Client: Which surface of the target does this binder cover?

Consultant: The target is a bacterial RNA polymerase sigma-70 region 4 domain-containing protein. The 69-residue minibinder lays two helices across a polar, arginine-bearing surface and an adjoining hydrophobic patch. All structures and binding outcomes here are computed, with none measured.

Client: This is the target: MDDNRRHLLAKVAYLYYIQGRTQSQIATELNIYRTTISRMLQQARQQHIVTIQIEDFNPQLFNLEEKLKQRFNLKNAIIG

And this is the starting binder, our current lead: NSIRGRLKAIVYITFEMLQEALVSRIDRLNAEKKRAGGGERRAIAREIRALNRALDELEAAYHRAMRAL

Structure prediction before any mutation:
């Protein structure tokens, strides 16, 4: 179920980004593989359950810029 | 776009790229392990454990670097 999956992604993201637990600690606590935790955090960011902001820089937009460069052979893409 | 912010972004992106490479290799090894038996299966399992330790070390190094910035 998408709602159940989204809730689990939010829980993992909360434990990692807000509670400050390592991915290995979360994996042990939830009995989920460490690699699965890494994938879940990627999904949480991609689905905008969590947004990462680093002093006027959004790493999630960085991947979009790279895809635009590759698809259209652009030397520079504007993100802003 | 402060210099500190740009350095933190580089560290974050580098960590994500290295983490993805390790996770992808573990996934491939798990697929190989399903087809293996005996000693080959045990050797693959040891490599997966070593890669999981490398992921833990990488994450620790990432947090140290971010705290230093």
């Amino acid at each position: 179920m998408d709602d159940n999956r989204r809730h689990l992604l939010a829980k993992v993201a909360y434990l990692y980004y807000i509670q400050g637990r390592t991915q290995s600690q979360i994996a042990t606590e939830l009995n989920i593989y460490r690699t699965t935790i890494s994938r879940m955090l990627q999904q949480a960011r991609q689905q905008h359950i969590v947004t990462i902001q680093i002093e006027d820089f959004n790493p999630q937009l960085f991947n979009l810029e790279e895809k635009l460069k590759q698809r259209f052979n652009l030397k520079n893409a504007i993100i802003g | 776009n402060s210099i500190r912010g740009r350095l933190k972004a580089i560290v974050y992106i580098t960590f994500e790229m290295l983490q993805e490479a390790l996770v992808s290799r573990i996934d491939r090894l798990n697929a190989e392990k399903k087809r293996a038996g005996g000693g080959e299966r045990r050797a693959i399992a040891r490599e997966i454990r070593a890669l999981n330790r490398a992921l833990d070390e990488l994450e620790a190094a990432y947090h140290r670097a971010m705290r230093a910035l």

The first variant pairs I26K with L55D. Binder Ile26, in helix 1, rests against target Thr35, and Leu55, in helix 2, against target Arg34. Is the pair likely to strengthen binding?

Consultant: No, it is predicted to weaken it greatly, and no reliable pose emerges. Putting charges at two nonpolar contacts may be costly, but I can't separate their effects.

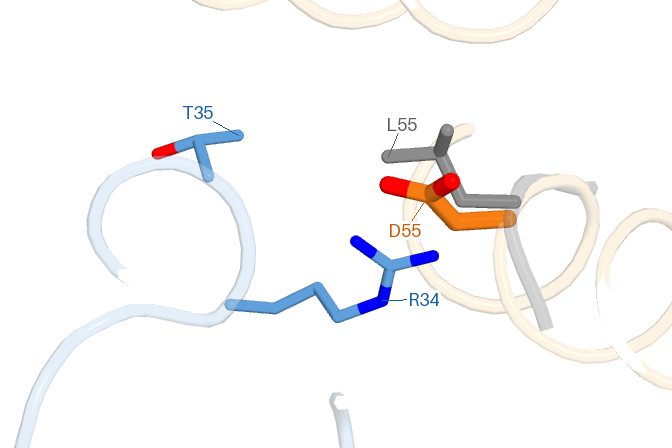
L55D is shown near target Arg34 and Thr35, with the old side chain gray, the new one orange and target residues blue. Dashes in these pictures mark polar contacts in a single prediction; a bond that most other predictions lack is treated as absent in the text.

Client: I'm tempted to drop I13Q. Binder Ile13, in helix 1, sits against target Phe57 and Phe62. Would I miss a better binder?

Consultant: No, drop it; predicted binding declines. The binder's placement becomes uncertain, but a polar amide is plausibly a poor partner for two aromatic rings.

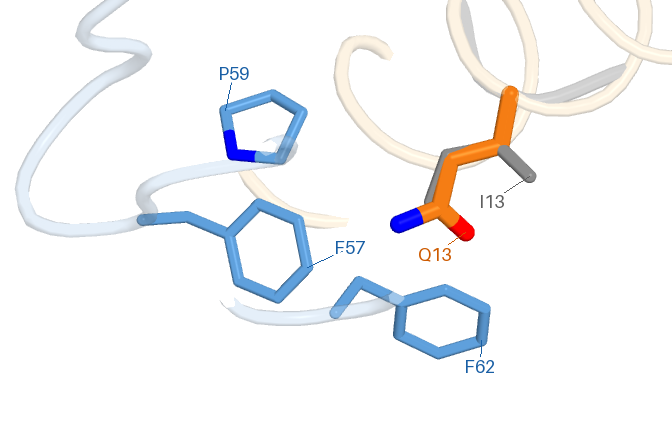
I13Q is shown with target Phe57, Pro59 and Phe62.

Client: I26V shortens the binder isoleucine that touches target Thr35. If built, would this variant beat the current lead?

Consultant: Most likely, yes, by the predictions, so it becomes the current lead. Val26 still touches Thr35. Elsewhere, binder Glu59 trades its salt bridge to target Arg34 for a hydrogen bond to Gln23, and binder Ala9 leaves target Phe57. A smaller side chain may let the helices settle differently, though the contacts don't clearly explain the gain.

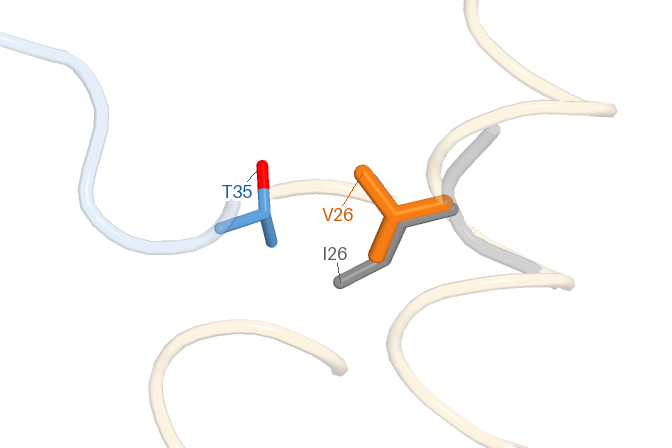
I26V is shown beside target Thr35.

Client: Next come Q19L and D27Q, both in helix 1. Binder Gln19 hydrogen-bonds to target Gln23, and Asp27 forms a salt bridge with target Arg39. Is this variant an improvement?

Consultant: No, it's a large predicted step backward, with no dependable model of the complex. Leucine's side chain cannot hydrogen-bond and glutamine has no charge, so either mutation could be responsible.

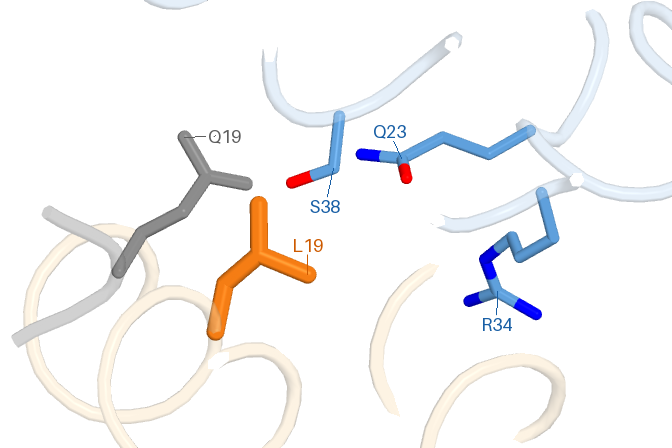
Q19L is shown with target Gln23, Arg34 and Ser38.

Client: Binder Arg6, in helix 1, lies against target Phe57. Binder Glu59, in helix 2, touches target Thr22 and hydrogen-bonds to Tyr16 and to both the side chain and backbone of Gln23. Any binding penalty from R6P with E59D?

Consultant: Yes, a heavy predicted penalty, and the binder can't be placed with confidence. Proline may disturb the helix, while aspartate may be too short to reach glutamate's partners.

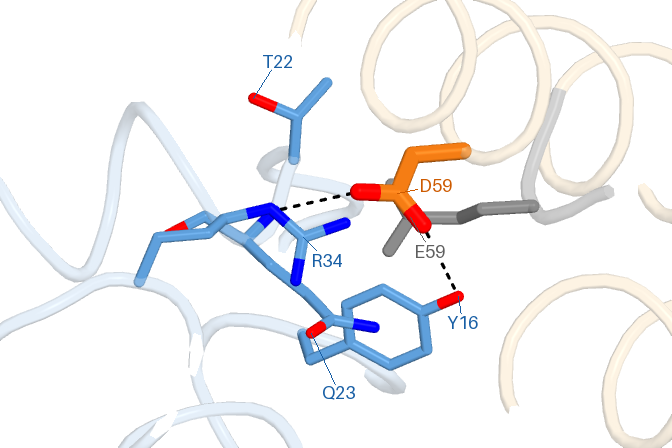
E59D is shown with target Tyr16, Thr22, Gln23 and Arg34.

Client: If we introduced R6D alone, replacing that arginine against target Phe57, should we expect improvement?

Consultant: No, expect a decline. Asp6 touches target Leu61 instead, and the pose shifts. Binder Ala9 regains target Phe57 and Glu59 regains target Arg34, but hydrogen bonds from binder Gly5 to target Glu55 and binder Glu59 to target Tyr16 disappear. Arginine's long chain may help seat this end of the helix.

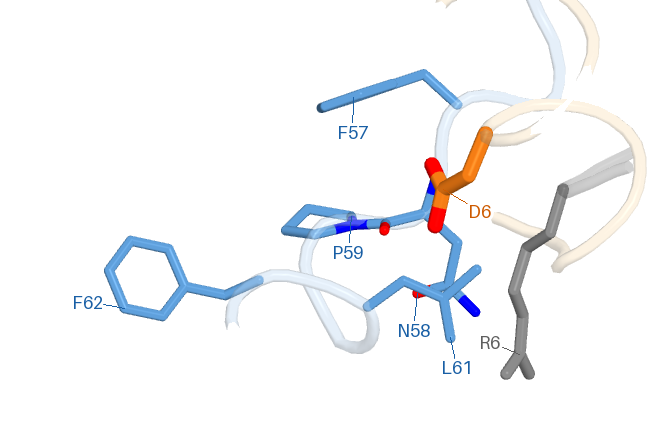
R6D is shown with target Phe57, Leu61 and Phe62.

Client: Q19M replaces the binder glutamine that hydrogen-bonds to target Gln23. Is it likely to strengthen binding?

Consultant: No, modelled binding is far weaker, without a trustworthy pose. Methionine is similar in size but lacks the amide, which suggests that filling the space is not enough.

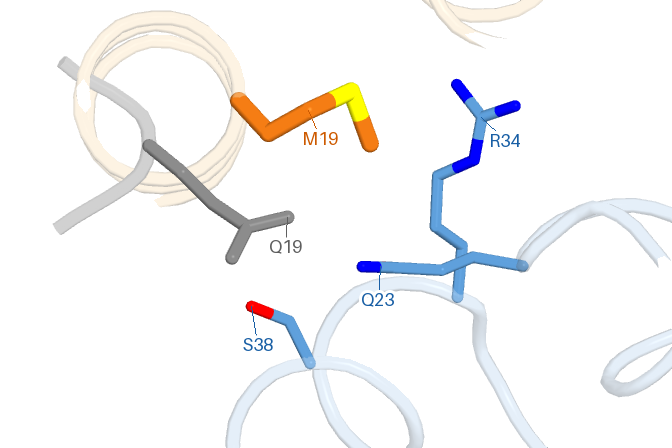
Q19M is shown with target Gln23, Arg34 and Ser38.

Client: Q19D puts an acid in place of that same partner of target Gln23. Would dropping it mean missing a better binder?

Consultant: No, drop it; predicted binding falls sharply. Asp19 forms a salt bridge with target Arg34 and a hydrogen bond with Ser38, but the pose moves. Binder Asp56 loses its own bridge to Arg34, and binder Gly5 and Tyr12 lose target Glu55 and Ile54, respectively. The new acid may compete for an arginine that already has a partner.

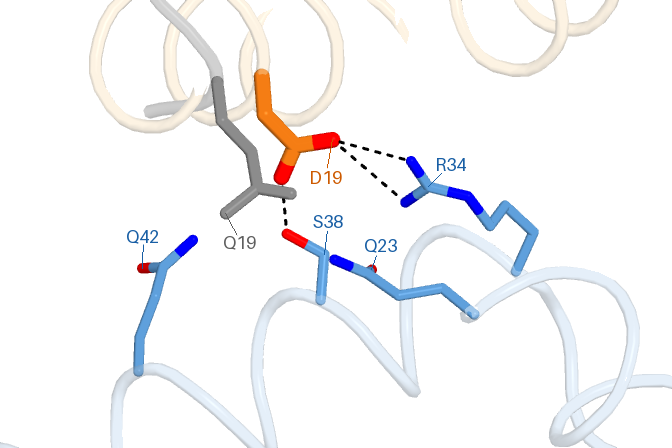
Q19D is shown with target Gln23, Arg34, Ser38 and Gln42.

Client: Binder Asp56, in helix 2, hydrogen-bonds to target Ser24 as well as pairing with Arg34. Would a D56N variant beat the current lead?

Consultant: Probably not; it is predicted to fall short. Asn56 keeps only a hydrogen bond to Arg34. Binder Glu59 picks up that arginine but loses a hydrogen bond to target Gln23. Since the shape hardly changes, the charge at position 56 probably matters.

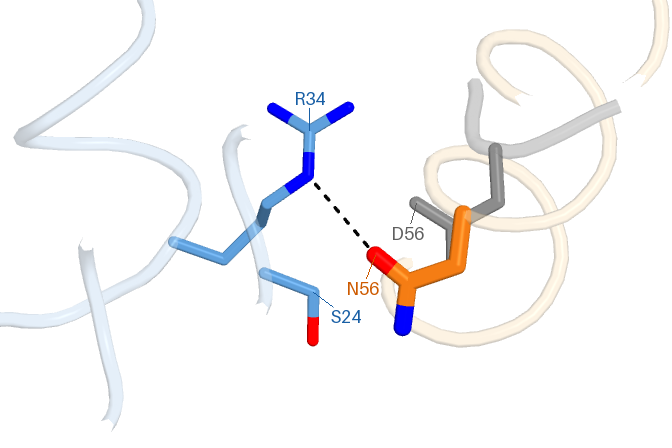
D56N is shown with target Ser24 and Arg34.

Client: Now take D27E with N30R, in helix 1. Binder Asp27 pairs with target Arg39, while Asn30 has no lasting target contact. Is this variant an improvement?

Consultant: Yes, a large predicted improvement, and both mutations join I26V in the current lead. Glu27 keeps the salt bridge, and Arg30 lies against target Tyr33 and hydrogen-bonds to Thr35. Binder Ser24 gains a hydrogen bond to target Arg39, though binder Gly5 loses its bond to target Glu55. Longer side chains seem to extend the interface, but neither mutation can take the credit alone.

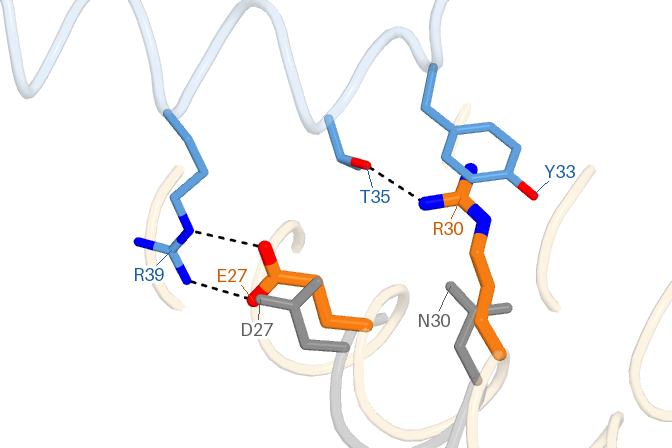
D27E and N30R are shown with target Tyr33, Thr35 and Arg39.

Client: Binder Ile3, early in helix 1, makes no consistent contact with the target. Any binding penalty from I3L?

Consultant: None predicted, and no bonus either, so the current lead stands. Leucine doesn't engage the target either, which probably explains why the swap matters so little.

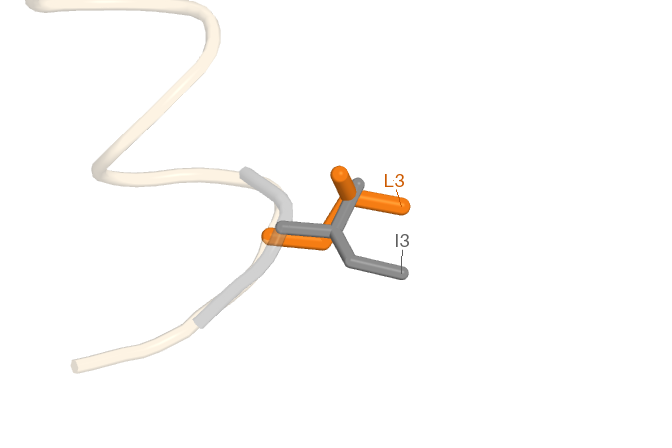
I3L is shown with no target residue near enough to draw.

Client: Suppose we combine I3L with E16L. Binder Glu16, in helix 1, forms a salt bridge with target Arg45. Should we expect the binder to improve?

Consultant: Yes, improvement is expected, and the current lead takes both. Leu16 only grazes Arg45, and binder Glu20 loses its hydrogen bond to target Gln42. Because I3L alone looks neutral, E16L probably supplies the gain, though the contacts don't explain it. Perhaps leucine favors the helix, or costs less than a charge to withdraw from water.

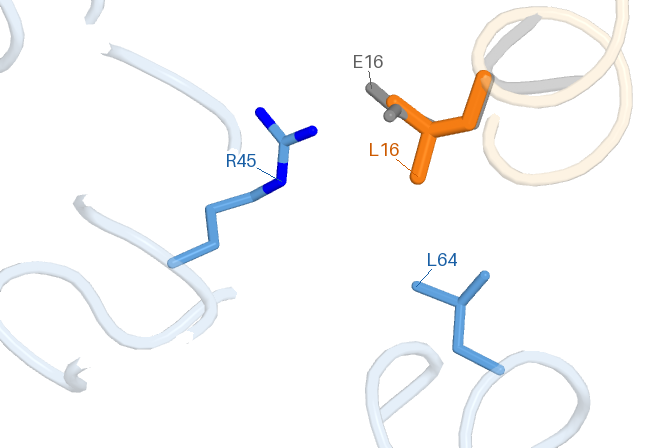
E16L is shown with target Arg45 and Leu64.

Client: Binder His63, in helix 2, hydrogen-bonds to target Tyr16. Is H63I likely to strengthen binding?

Consultant: No, it is predicted to be neutral, so histidine stays. Ile63 has no persistent target contact, suggesting that this hydrogen bond contributes little.

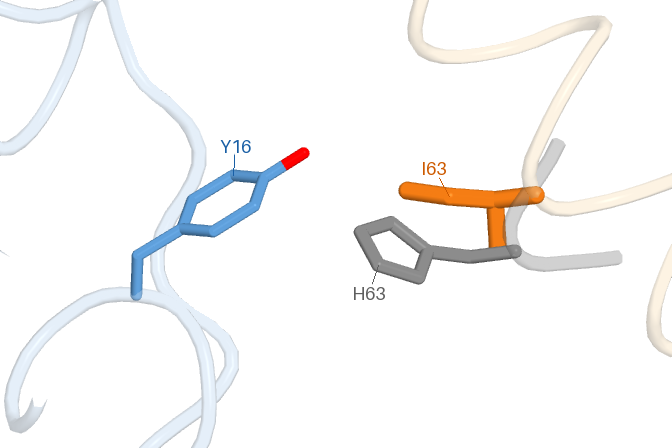
H63I is shown beside target Tyr16.

Client: I'm tempted to leave out R30M with D56M. Binder Arg30 contacts target Tyr33 and Thr35, and Asp56 bonds to target Ser24 and Arg34. Would I miss a better binder?

Consultant: No, leave it out; computed binding declines. Met30 still touches Tyr33 and Met56 touches target Ser24, but the hydrogen bonds and salt bridge at these positions vanish. Binder Leu55 and Glu59 also lose hydrogen bonds. Nonpolar contact apparently can't replace the polar bonds at one or both sites.

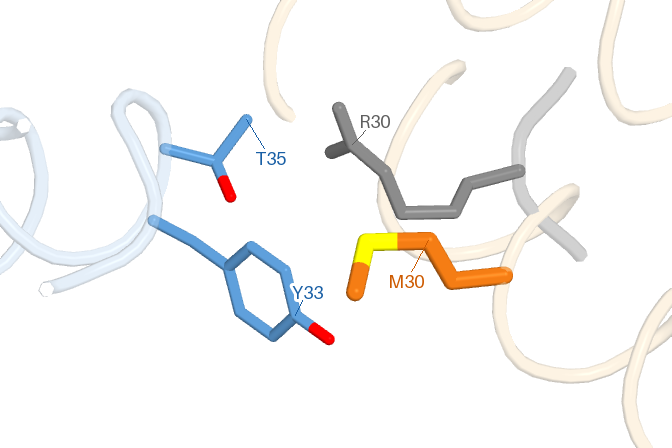
R30M is shown with target Tyr33 and Thr35.

Client: What about R30I with E59W? Binder Arg30 meets target Tyr33 and Thr35, and Glu59 meets target Tyr16, Thr22 and Gln23. If built, would it beat the current lead?

Consultant: Probably not; it is predicted to fall far short, with no convincing bound arrangement. Tryptophan may be too bulky for glutamate's polar site, and isoleucine cannot supply arginine's hydrogen bond. Both could contribute.

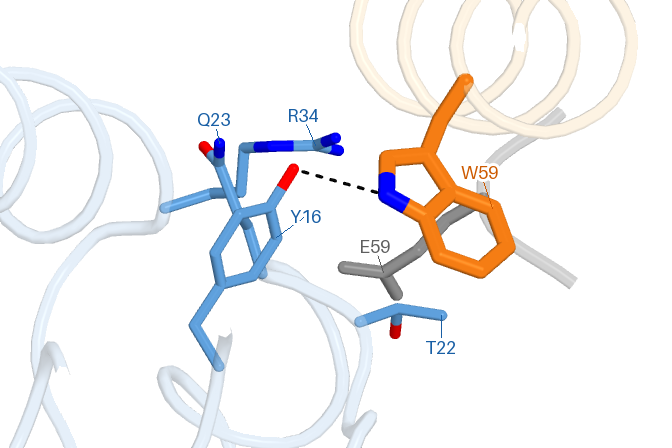
E59W is shown with target Tyr16, Thr22, Gln23 and Arg34.

Client: Binder Val23, in helix 1, rests on target Thr35, and Met66, in helix 2, just brushes target Ile54. Is V23M with M66Y an improvement?

Consultant: No, it's a predicted step backward. Met23 reaches target Ser38 as well as Thr35, and Tyr66 settles against Ile54, but binder Ser24 loses its hydrogen bond to target Arg39. The added bulk may disturb the fit nearby, though which mutation is responsible is unclear.

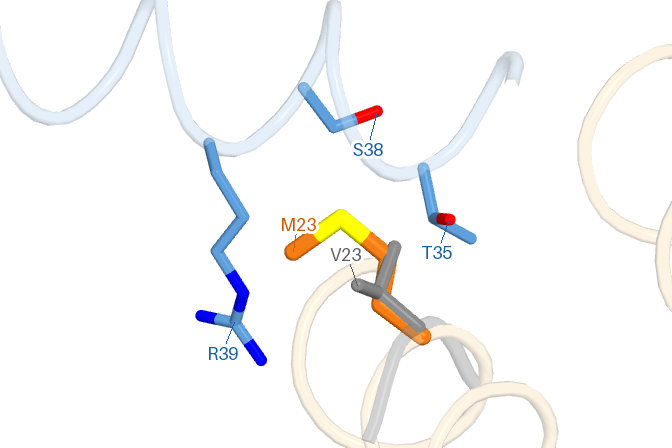
V23M is shown with target Thr35, Ser38 and Arg39.

Client: Binder Tyr12, in helix 1, hydrogen-bonds to target Arg45 and nestles against Ile52, Ile54 and Pro59. Any binding penalty from Y12E?

Consultant: Yes, a predicted penalty. Glu12 hardly reaches the two isoleucines and makes no salt bridge with Arg45. Binder Asn1 gains a hydrogen bond to the backbone of target Asn58, but that apparently can't make up for losing the ring.

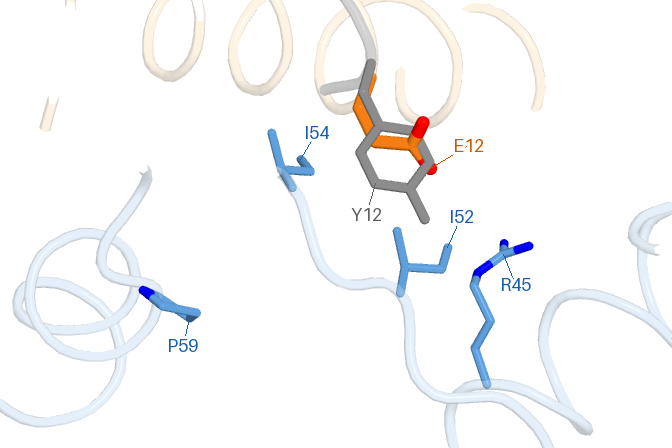
Y12E is shown with target Arg45, Ile52, Ile54 and Pro59.

Client: Y12Q puts an uncharged residue where that tyrosine meets target Arg45 and the hydrophobic patch. Should we expect improvement?

Consultant: No, expect a decline. Gln12 also only skims target Ile52 and Ile54, although binder Asn1 and Ser2 gain contacts along target Asp56 to Asn58. Since both replacements fall short, the missing tyrosine contacts are a likelier cause than charge.

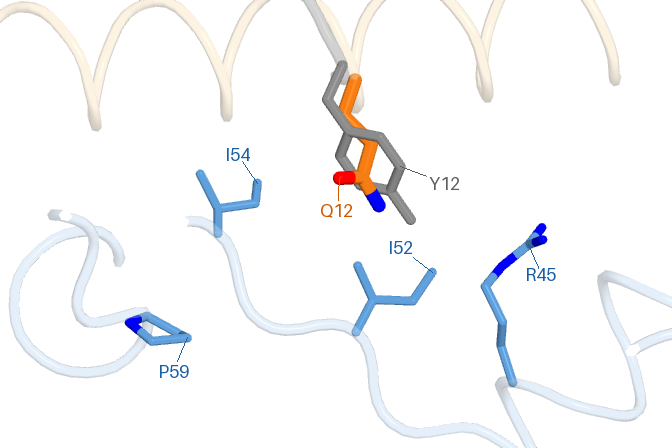
Y12Q is shown with target Arg45, Ile52, Ile54 and Pro59.

Client: Binder Ser2, in the opening loop, hydrogen-bonds to target Glu55, and binder Glu59 engages target Tyr16, Thr22 and Gln23. Is S2N with E59S likely to strengthen binding?

Consultant: No, it is predicted to weaken it greatly. Asn2 makes only glancing contact with target Asp56, as does Ser59 with target Gln23 and Arg34. Binder Lys8 leaves target Ile54, while binder Asn52 meets target Arg34. Losing glutamate's hydrogen bonds is a plausible cause, though S2N may share the blame.

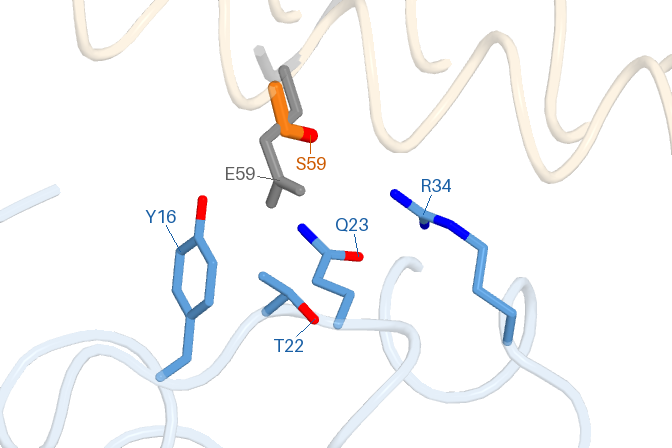
E59S is shown with target Tyr16, Thr22, Gln23 and Arg34.

Client: Which design comes out best overall?

Consultant: The one carrying I3L, E16L, I26V, D27E and N30R. It is predicted to bind far better than the start, with a confidently modelled interface. Its sequence is: NSLRGRLKAIVYITFLMLQEALVSRVERLRAEKKRAGGGERRAIAREIRALNRALDELEAAYHRAMRAL

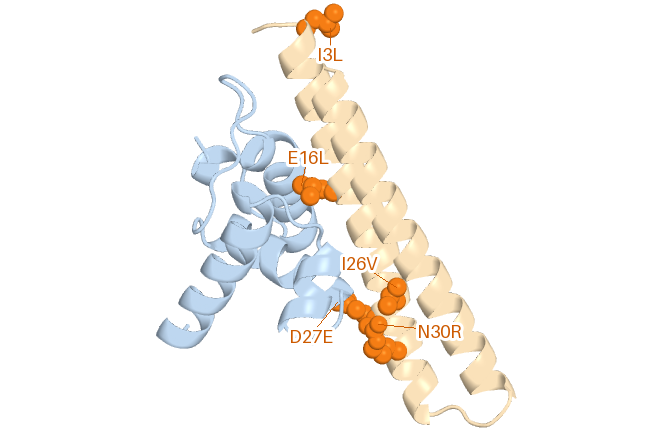
The whole final complex is shown with the target pale blue, the binder pale orange and side chains that differ from the start as orange spheres.

Client: So what does this target want from a binder?

Consultant: On the hydrophobic patch, the predictions favor aromatic Tyr12 against target Ile52, Ile54 and Pro59, with nonpolar Ile13 beside it. On the polar surface, they favor the Gln19 amide for target Gln23 and the Asp56 charge for target Arg34. Binder Glu59 appears to need its reach to target Tyr16 and Gln23, although it only ever changes alongside another residue. Around target Tyr33, Thr35 and Arg39, they favor small Val26 and the long, charged pair Glu27 and Arg30. Leucine seems preferable to glutamate at binder position 16, while positions 3 and 63 tolerate the swaps tried.

The predictions argue against an acid at binder position 6 or 19, a nonpolar replacement for Gln19, neutralizing Asp56, or putting glutamine or glutamate in place of Tyr12. They also suggest judging any new contact by what it displaces.